The target is bacterial 6,7-dimethyl-8-ribityllumazine synthase.

Target sequence: MKTTVDTSGLPRIERPRAIHILCSKWYPELVRSLTTTCEKVLRANGFTDVITHTLPGSLELPLAARDLLAEDREHAIDAIICFGVIVKGETYHFEMISNECIRGLGDVMHEFRRPVIVEVIPVTDIAHAAVRAADDEYNKGIEAAVAAIEMIAWRRRVTRT

Starting minibinder sequence: MSAREAAKRFLERAAKIPEIREYLREYYSDEEIRENPEEVADRFLRERNLTEEEAYRLDRSLS

Predicted structure:
Amino acid sequence: MKTTVDTSGLPRIERPRAIHILCSKWYPELVRSLTTTCEKVLRANGFTDVITHTLPGSLELPLAARDLLAEDREHAIDAIICFGVIVKGETYHFEMISNECIRGLGDVMHEFRRPVIVEVIPVTDIAHAAVRAADDEYNKGIEAAVAAIEMIAWRRRVTRT
Amino acid sequence: MSAREAAKRFLERAAKIPEIREYLREYYSDEEIRENPEEVADRFLRERNLTEEEAYRLDRSLS
């Protein structure tokens, strides 16, 4: 099922803080399309402090996210957004890597109570990842940015943060 | 532009990107892509069950 994500009418974030983007180094052309698109949406919505980090692979994303949030004692980070592409057939442990990455990021989000948006794309064929990284309104970078903004707004309203 | 043409353009660009080219070589030879690009494009779309819309998105995915 293919859907677009509406970027009109997004909540306004007062005093936006930093957004950290964590991405896997594999398939950099596709990941860059996702991160560039995501960054454009974030900046159009007032986030001027967007920092991108490249990690060795998707399994390293949970530790990187944890370290960023653990060192963020003054709550300077509003959200973390993760991107990666994992193609079945290139690794014997495709399902294990995908599941551990998602599970680990969920643990970090729960531990630090900060939005951690996951757009790590496990696919059976690289063409399916390329479709999701197309330079159009279906690019998954848009969805990631929207989810981050919506979660930040929601959490500020209910947790007074 | 047709789905075939979109897929053909994607494959031409993908063949120039080392890790994507290595992936493609599991399915197509360099000779096939060069000499029979329209046949390869049709097979590529069919074997992956890619819709016409997805073919256009592939064309927009690599720059």

Every structure and every effect on binding described here is computed rather than measured.

The first mutant swaps Y23->R in the binder's second helix, and it comes out ahead in the prediction. The tyrosine rests against target V87, D125 and I126, with a hydrogen bond to D125. Arginine keeps V87 and I126 but trades D125 for the target's Y27. No salt bridge appears, so the benefit may come from how its long, flexible side chain fits this patch. This becomes the working design.

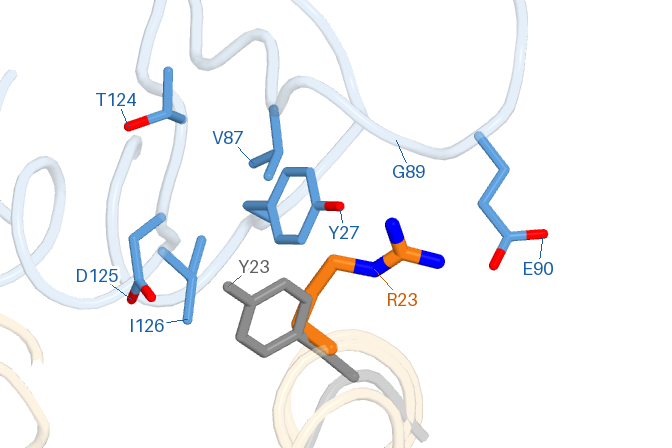
Y23->R near target Y27, V87, D125 and I126, with the old side chain gray, the new one orange and target residues blue. These views use one predicted model apiece and draw its polar contacts as dashes; a bond that most other predictions lack is treated as absent in the text.

L50->E, in a binder loop, is expected to hurt badly. The leucine only grazes target A127, H128 and V131, yet with glutamate the binder has no reliable placement. A charge may be costly beside this largely nonpolar surface, so leucine stays.

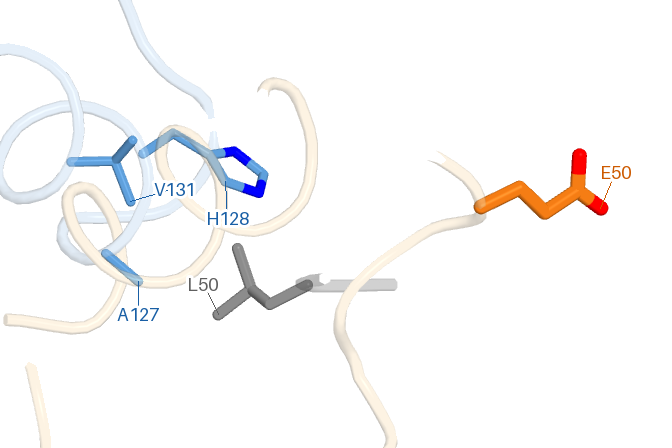
L50->E, overlaid on the earlier design's pose, beside target A127, H128 and V131.

Back in the second helix, R23->F is predicted to be harmful. Phenylalanine touches target V87, D125 and I126, as tyrosine did, and gives up the target's Y27. New hydrogen bonds from binder R57 to the target backbone do not make up the difference. Both aromatic rings trail arginine, which keeps its place.

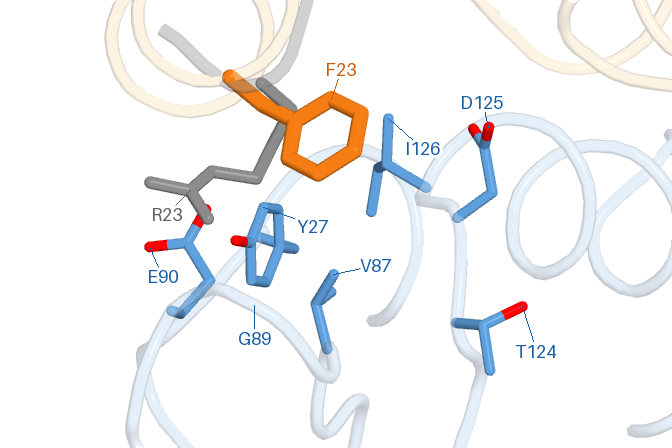
R23->F among target Y27, V87, D125 and I126.

The swap R60->Y, in the binder's fifth helix, comes out behind in the prediction. Arginine lies against target D136 and forms a salt bridge with it, while its backbone hydrogen-bonds to that of target D135. Tyrosine merely leans on D135. Losing the charge pair and the backbone bond probably outweighs the contacts gained elsewhere, and the swap is dropped.

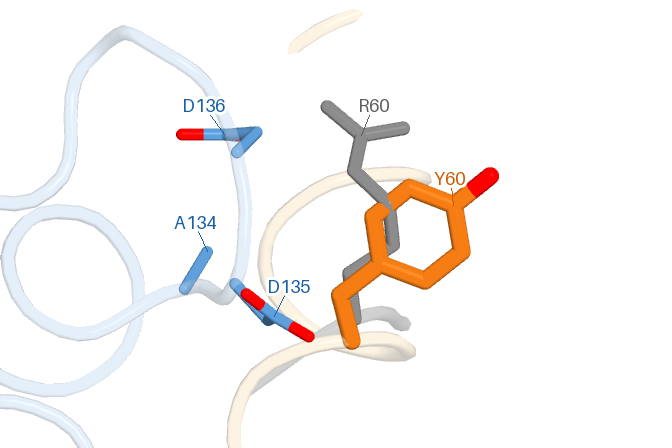
R60->Y next to target A134, D135 and D136.

In the fourth helix, R48->N is expected to reduce affinity sharply. The arginine makes a salt bridge with target D125, which short, neutral asparagine cannot reproduce. The mutant has no dependable bound structure, suggesting that this pair helps locate the binder. R48 remains.

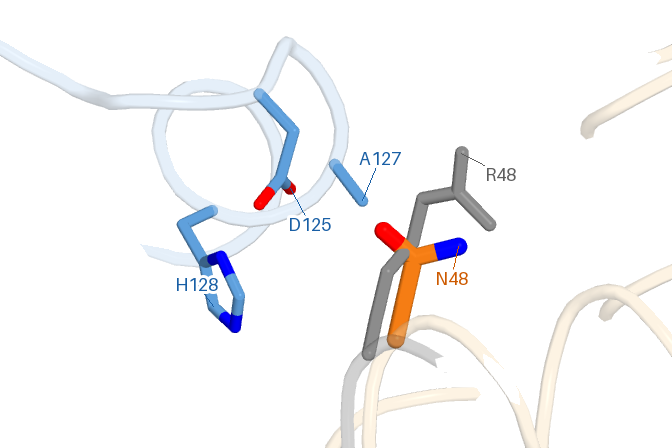
R48->N beside target D125, A127 and H128.

F10->Y adds a hydroxyl in the binder's first helix and is expected to hurt. Either ring sits on target A130, but elsewhere binder I20 loses target I126, and binder R57 stops packing against target D136. The hydroxyl may nudge the fit, though the local contact shows no clear cause. Phenylalanine is retained.

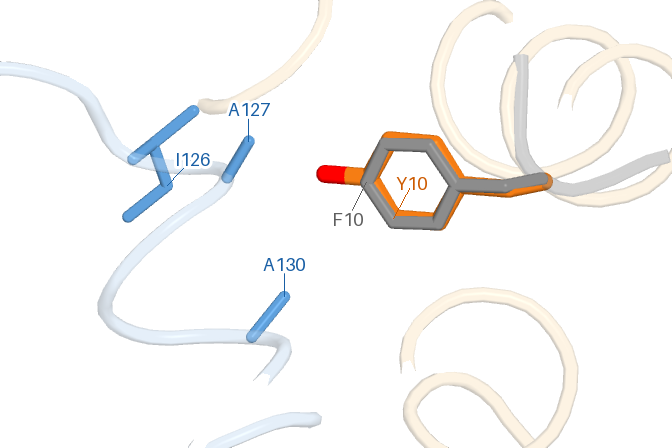
F10->Y near target I126, A127 and A130.

The loop swap I17->R is predicted to be harmless, with no real gain either. Isoleucine touches target E29, and arginine adds a salt bridge to that contact, while binder I20 picks up target L30. A charge pair may only just repay the cost of shedding water and pinning a flexible side chain. The working design keeps I17.

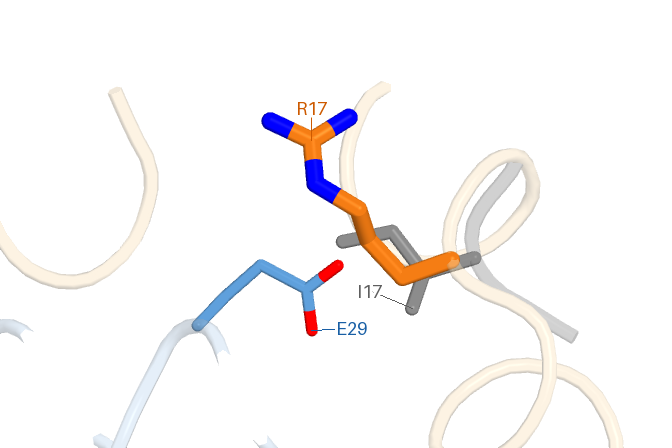
I17->R alongside target E29.

With R48->S, the binder falls far behind in the prediction. Serine is too short and lacks the charge to replace the salt bridge to target D125, and the docking becomes uncertain. As with asparagine, polarity alone seems insufficient, so the swap is discarded.

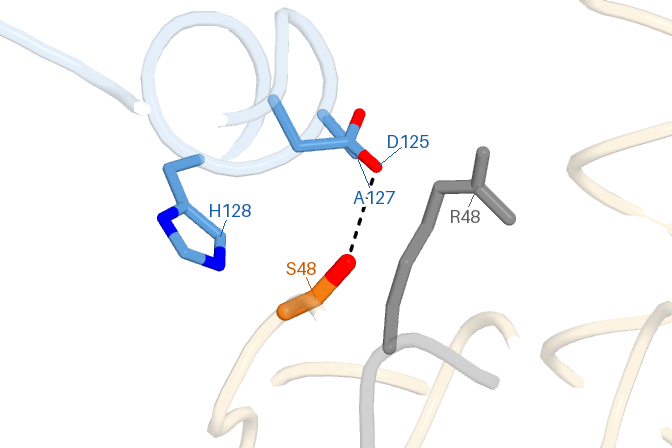
R48->S near target D125, A127 and H128.

S61->T, in the loop at the binder's tail, is expected to enhance affinity greatly. Serine simply touches target A130. Threonine keeps that contact and hydrogen-bonds to the backbone of target A130 and A134. Since both residues carry a hydroxyl, threonine's extra methyl probably helps by holding it in a useful orientation.

Other contacts shift too. Binder R57 gains a hydrogen bond to the backbone of target V131 but stops packing against D136, binder I20 moves from target I126 to L30, and target A127 gains binder R48 while losing binder L58. T61 joins R23 in the working design.

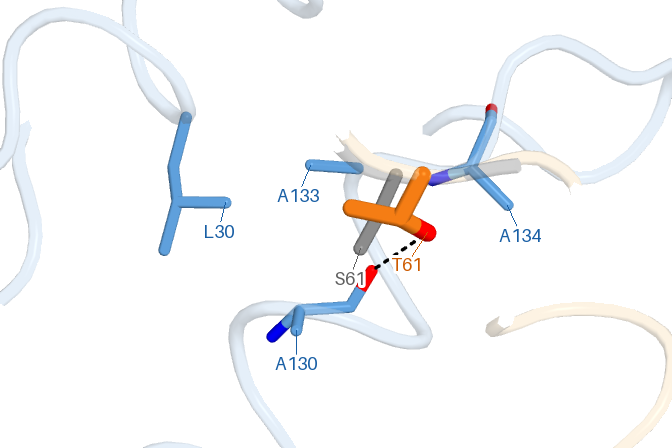
S61->T among target L30, A130, A133 and A134.

In the fifth helix, E54->A is predicted to be very harmful. The glutamate lies against target V131, and trimming it to alanine leaves no trustworthy model of the complex. That modest contact does not readily explain so large a loss. E54 stays.

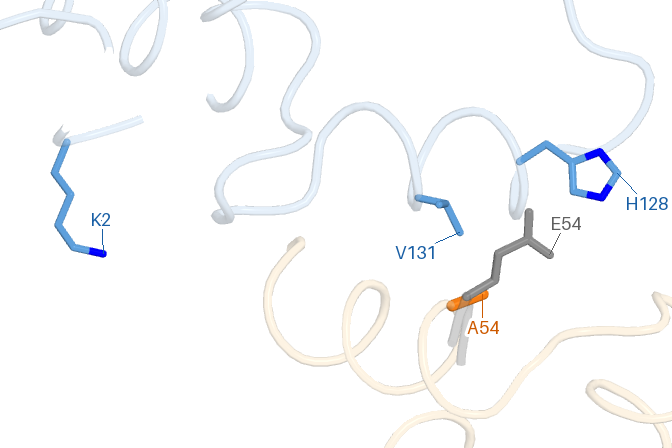
E54->A near target K2, H128 and V131.

I20->D, in the second helix, comes out far behind in the prediction. Isoleucine makes a hydrophobic contact with target L30, whereas the aspartate mutant finds no convincing placement. Pressing a charge against leucine is a likely problem, and the swap is rejected.

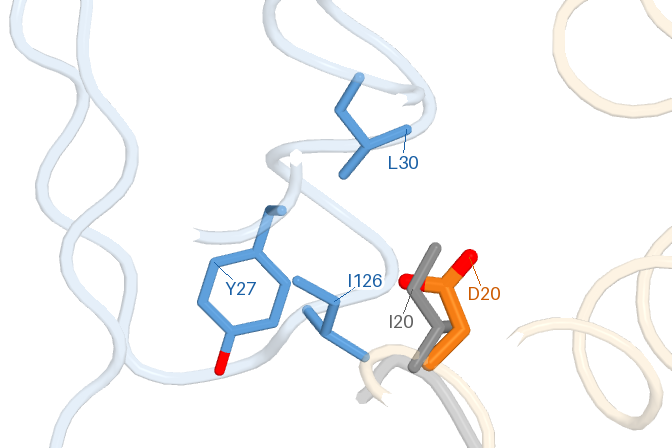
I20->D, overlaid on the earlier design's pose, beside target Y27, L30 and I126.

The next mutant carries R57->M in the fifth helix, and a steep drop in affinity is expected. Arginine rests against target V131, A134 and Y138, hydrogen-bonds to the backbone of V131 and Y138, and forms a salt bridge with D136. Methionine touches target K2, V131 and Y138 but makes none of those polar bonds. Binder I20 and L62 also lose contacts. A long nonpolar chain apparently does only part of the job, so R57 remains.

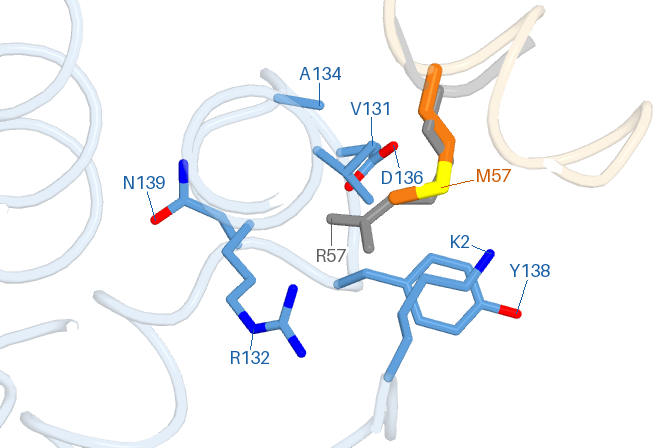
R57->M among target K2, V131, A134, D136 and Y138.

One position along, L58->F is expected to hurt severely. Leucine sits against target A130 and V131, and with phenylalanine the bound arrangement is unresolved. Both are hydrophobic, which points to shape: the rigid ring may not fit against the target helix. Leucine is kept.

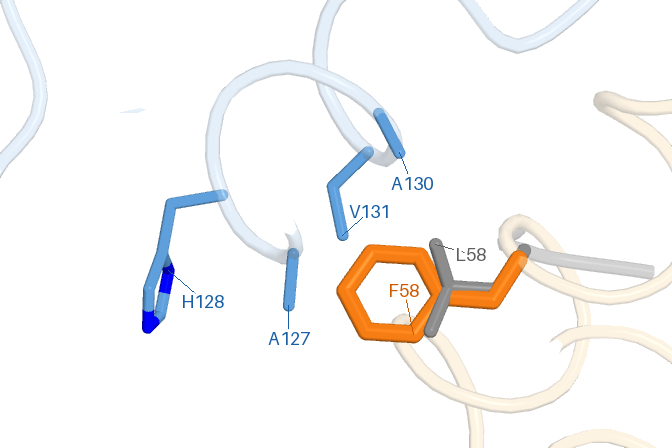
L58->F, overlaid on the earlier design's pose, beside target A127, A130 and V131.

Y27->P changes the binder's own Y27, in its second helix, and is predicted to be strongly harmful. The tyrosine just brushes target T124, and proline makes no lasting contact. Contacts rearrange elsewhere, with binder R48 losing target A127 and H128. Proline lacks the backbone NH that helices rely on, so distortion of the binder is a plausible cause. The swap is set aside.

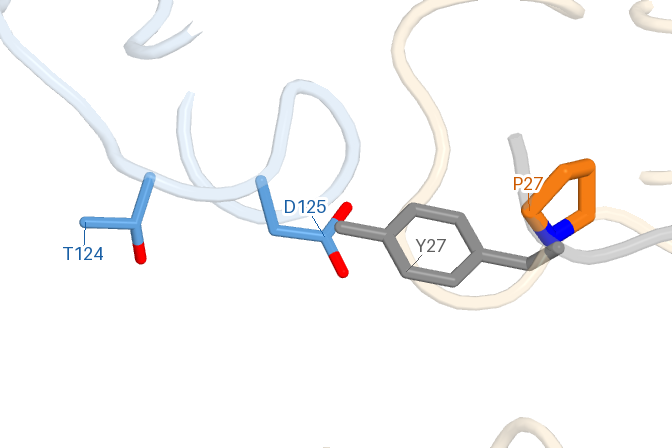
Binder Y27->P near target T124 and D125.

In the same helix, E19->L comes out level in the prediction. Glutamate touches the target's Y27 and sits near the like charge of target E29. Leucine removes that pairing and touches both W26 and Y27 on the target. These contacts do not explain the lack of gain, and the working design keeps E19.

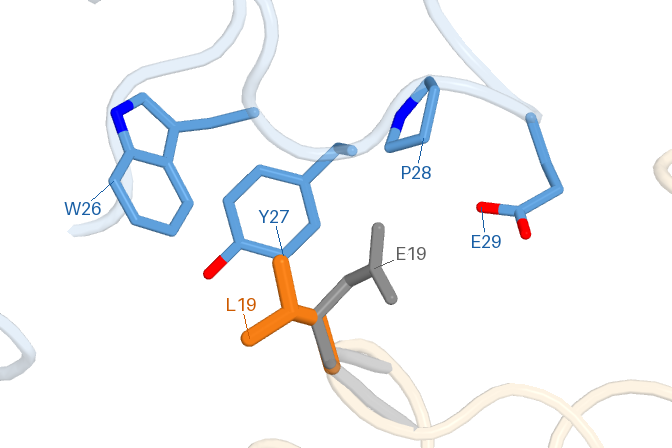
E19->L beside target W26, Y27 and E29.

R57->K preserves the positive charge and is expected to reduce affinity substantially. Lysine retains the salt bridge to target D136 and the packing against V131 and A134, but loses Y138 and the hydrogen bonds to the backbone. Binder L58 also comes away from target A130 and V131. Arginine's broad, hydrogen-bonding tip seems to matter beyond its charge, so it stays.

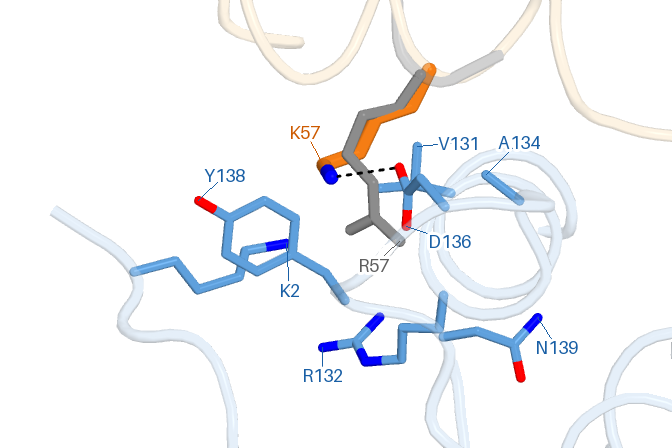
R57->K among target V131, A134, D136 and Y138.

At the same position, R57->N lands far behind in the prediction. The mutant cannot be placed with any certainty. Asparagine can donate hydrogen bonds, but it has no charge for target D136 and probably too little reach for the backbone of V131 and Y138. Arginine is again retained.

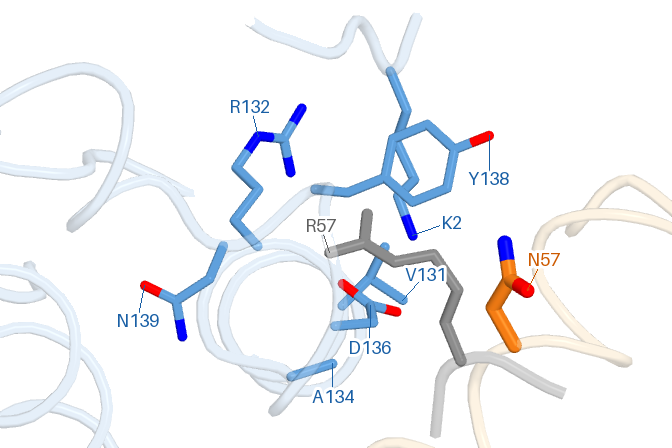
R57->N near target V131, A134, D136 and Y138.

R48->N returns, now alongside binder T61, and is again predicted to be very harmful. This time the complex can be modelled. Asparagine keeps the contact with target A127 and the backbone hydrogen bond to H128, but the salt bridge to D125 is gone, and binder L62 loses target L30. This supports the idea that the charge pair is arginine's key contribution, and R48 stays.

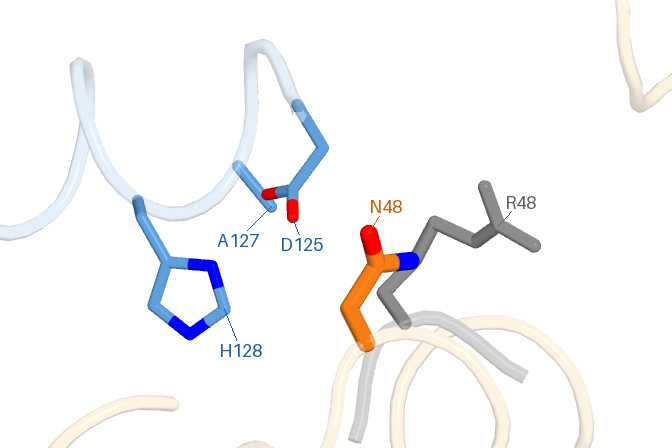
R48->N in the T61 background, beside target D125, A127 and H128.

The best design overall carries Y23->R and S61->T, and it comes out far ahead of the start in the prediction.

Final sequence: MSAREAAKRFLERAAKIPEIRERLREYYSDEEIRENPEEVADRFLRERNLTEEEAYRLDRTLS

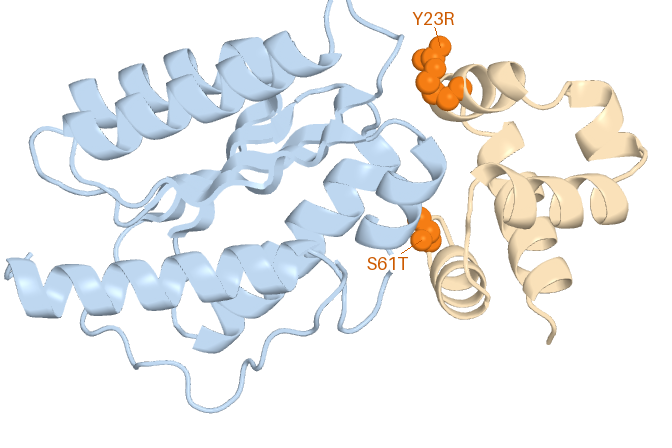
The final complex, with the target pale blue, the binder pale orange and the side chains from Y23->R and S61->T as orange spheres.

For this target, the predictions favor a binder that grips the stretch from D125 to Y138 with both polar bonds and close packing. Binder R48 pairs with target D125, while binder R57 and R60 pair with target D136. Position 57 also bonds to the target backbone, and even lysine is a poor substitute. Threonine is favored over serine at binder position 61, where it reaches the backbone of target A130 and A134, and arginine is favored over the aromatic rings tried at 23.

Around these anchors, the predictions favor keeping binder F10, I20, L50 and L58 as well-fitted hydrophobic side chains facing target L30, A127, A130 and V131, along with binder E54 against V131. They argue against acids at binder positions 20 and 50, larger side chains at 10 and 58, replacing the anchoring arginines, and proline in the second helix. Tuning the binder's charge near target E29, at position 17 or 19, is expected to make little difference.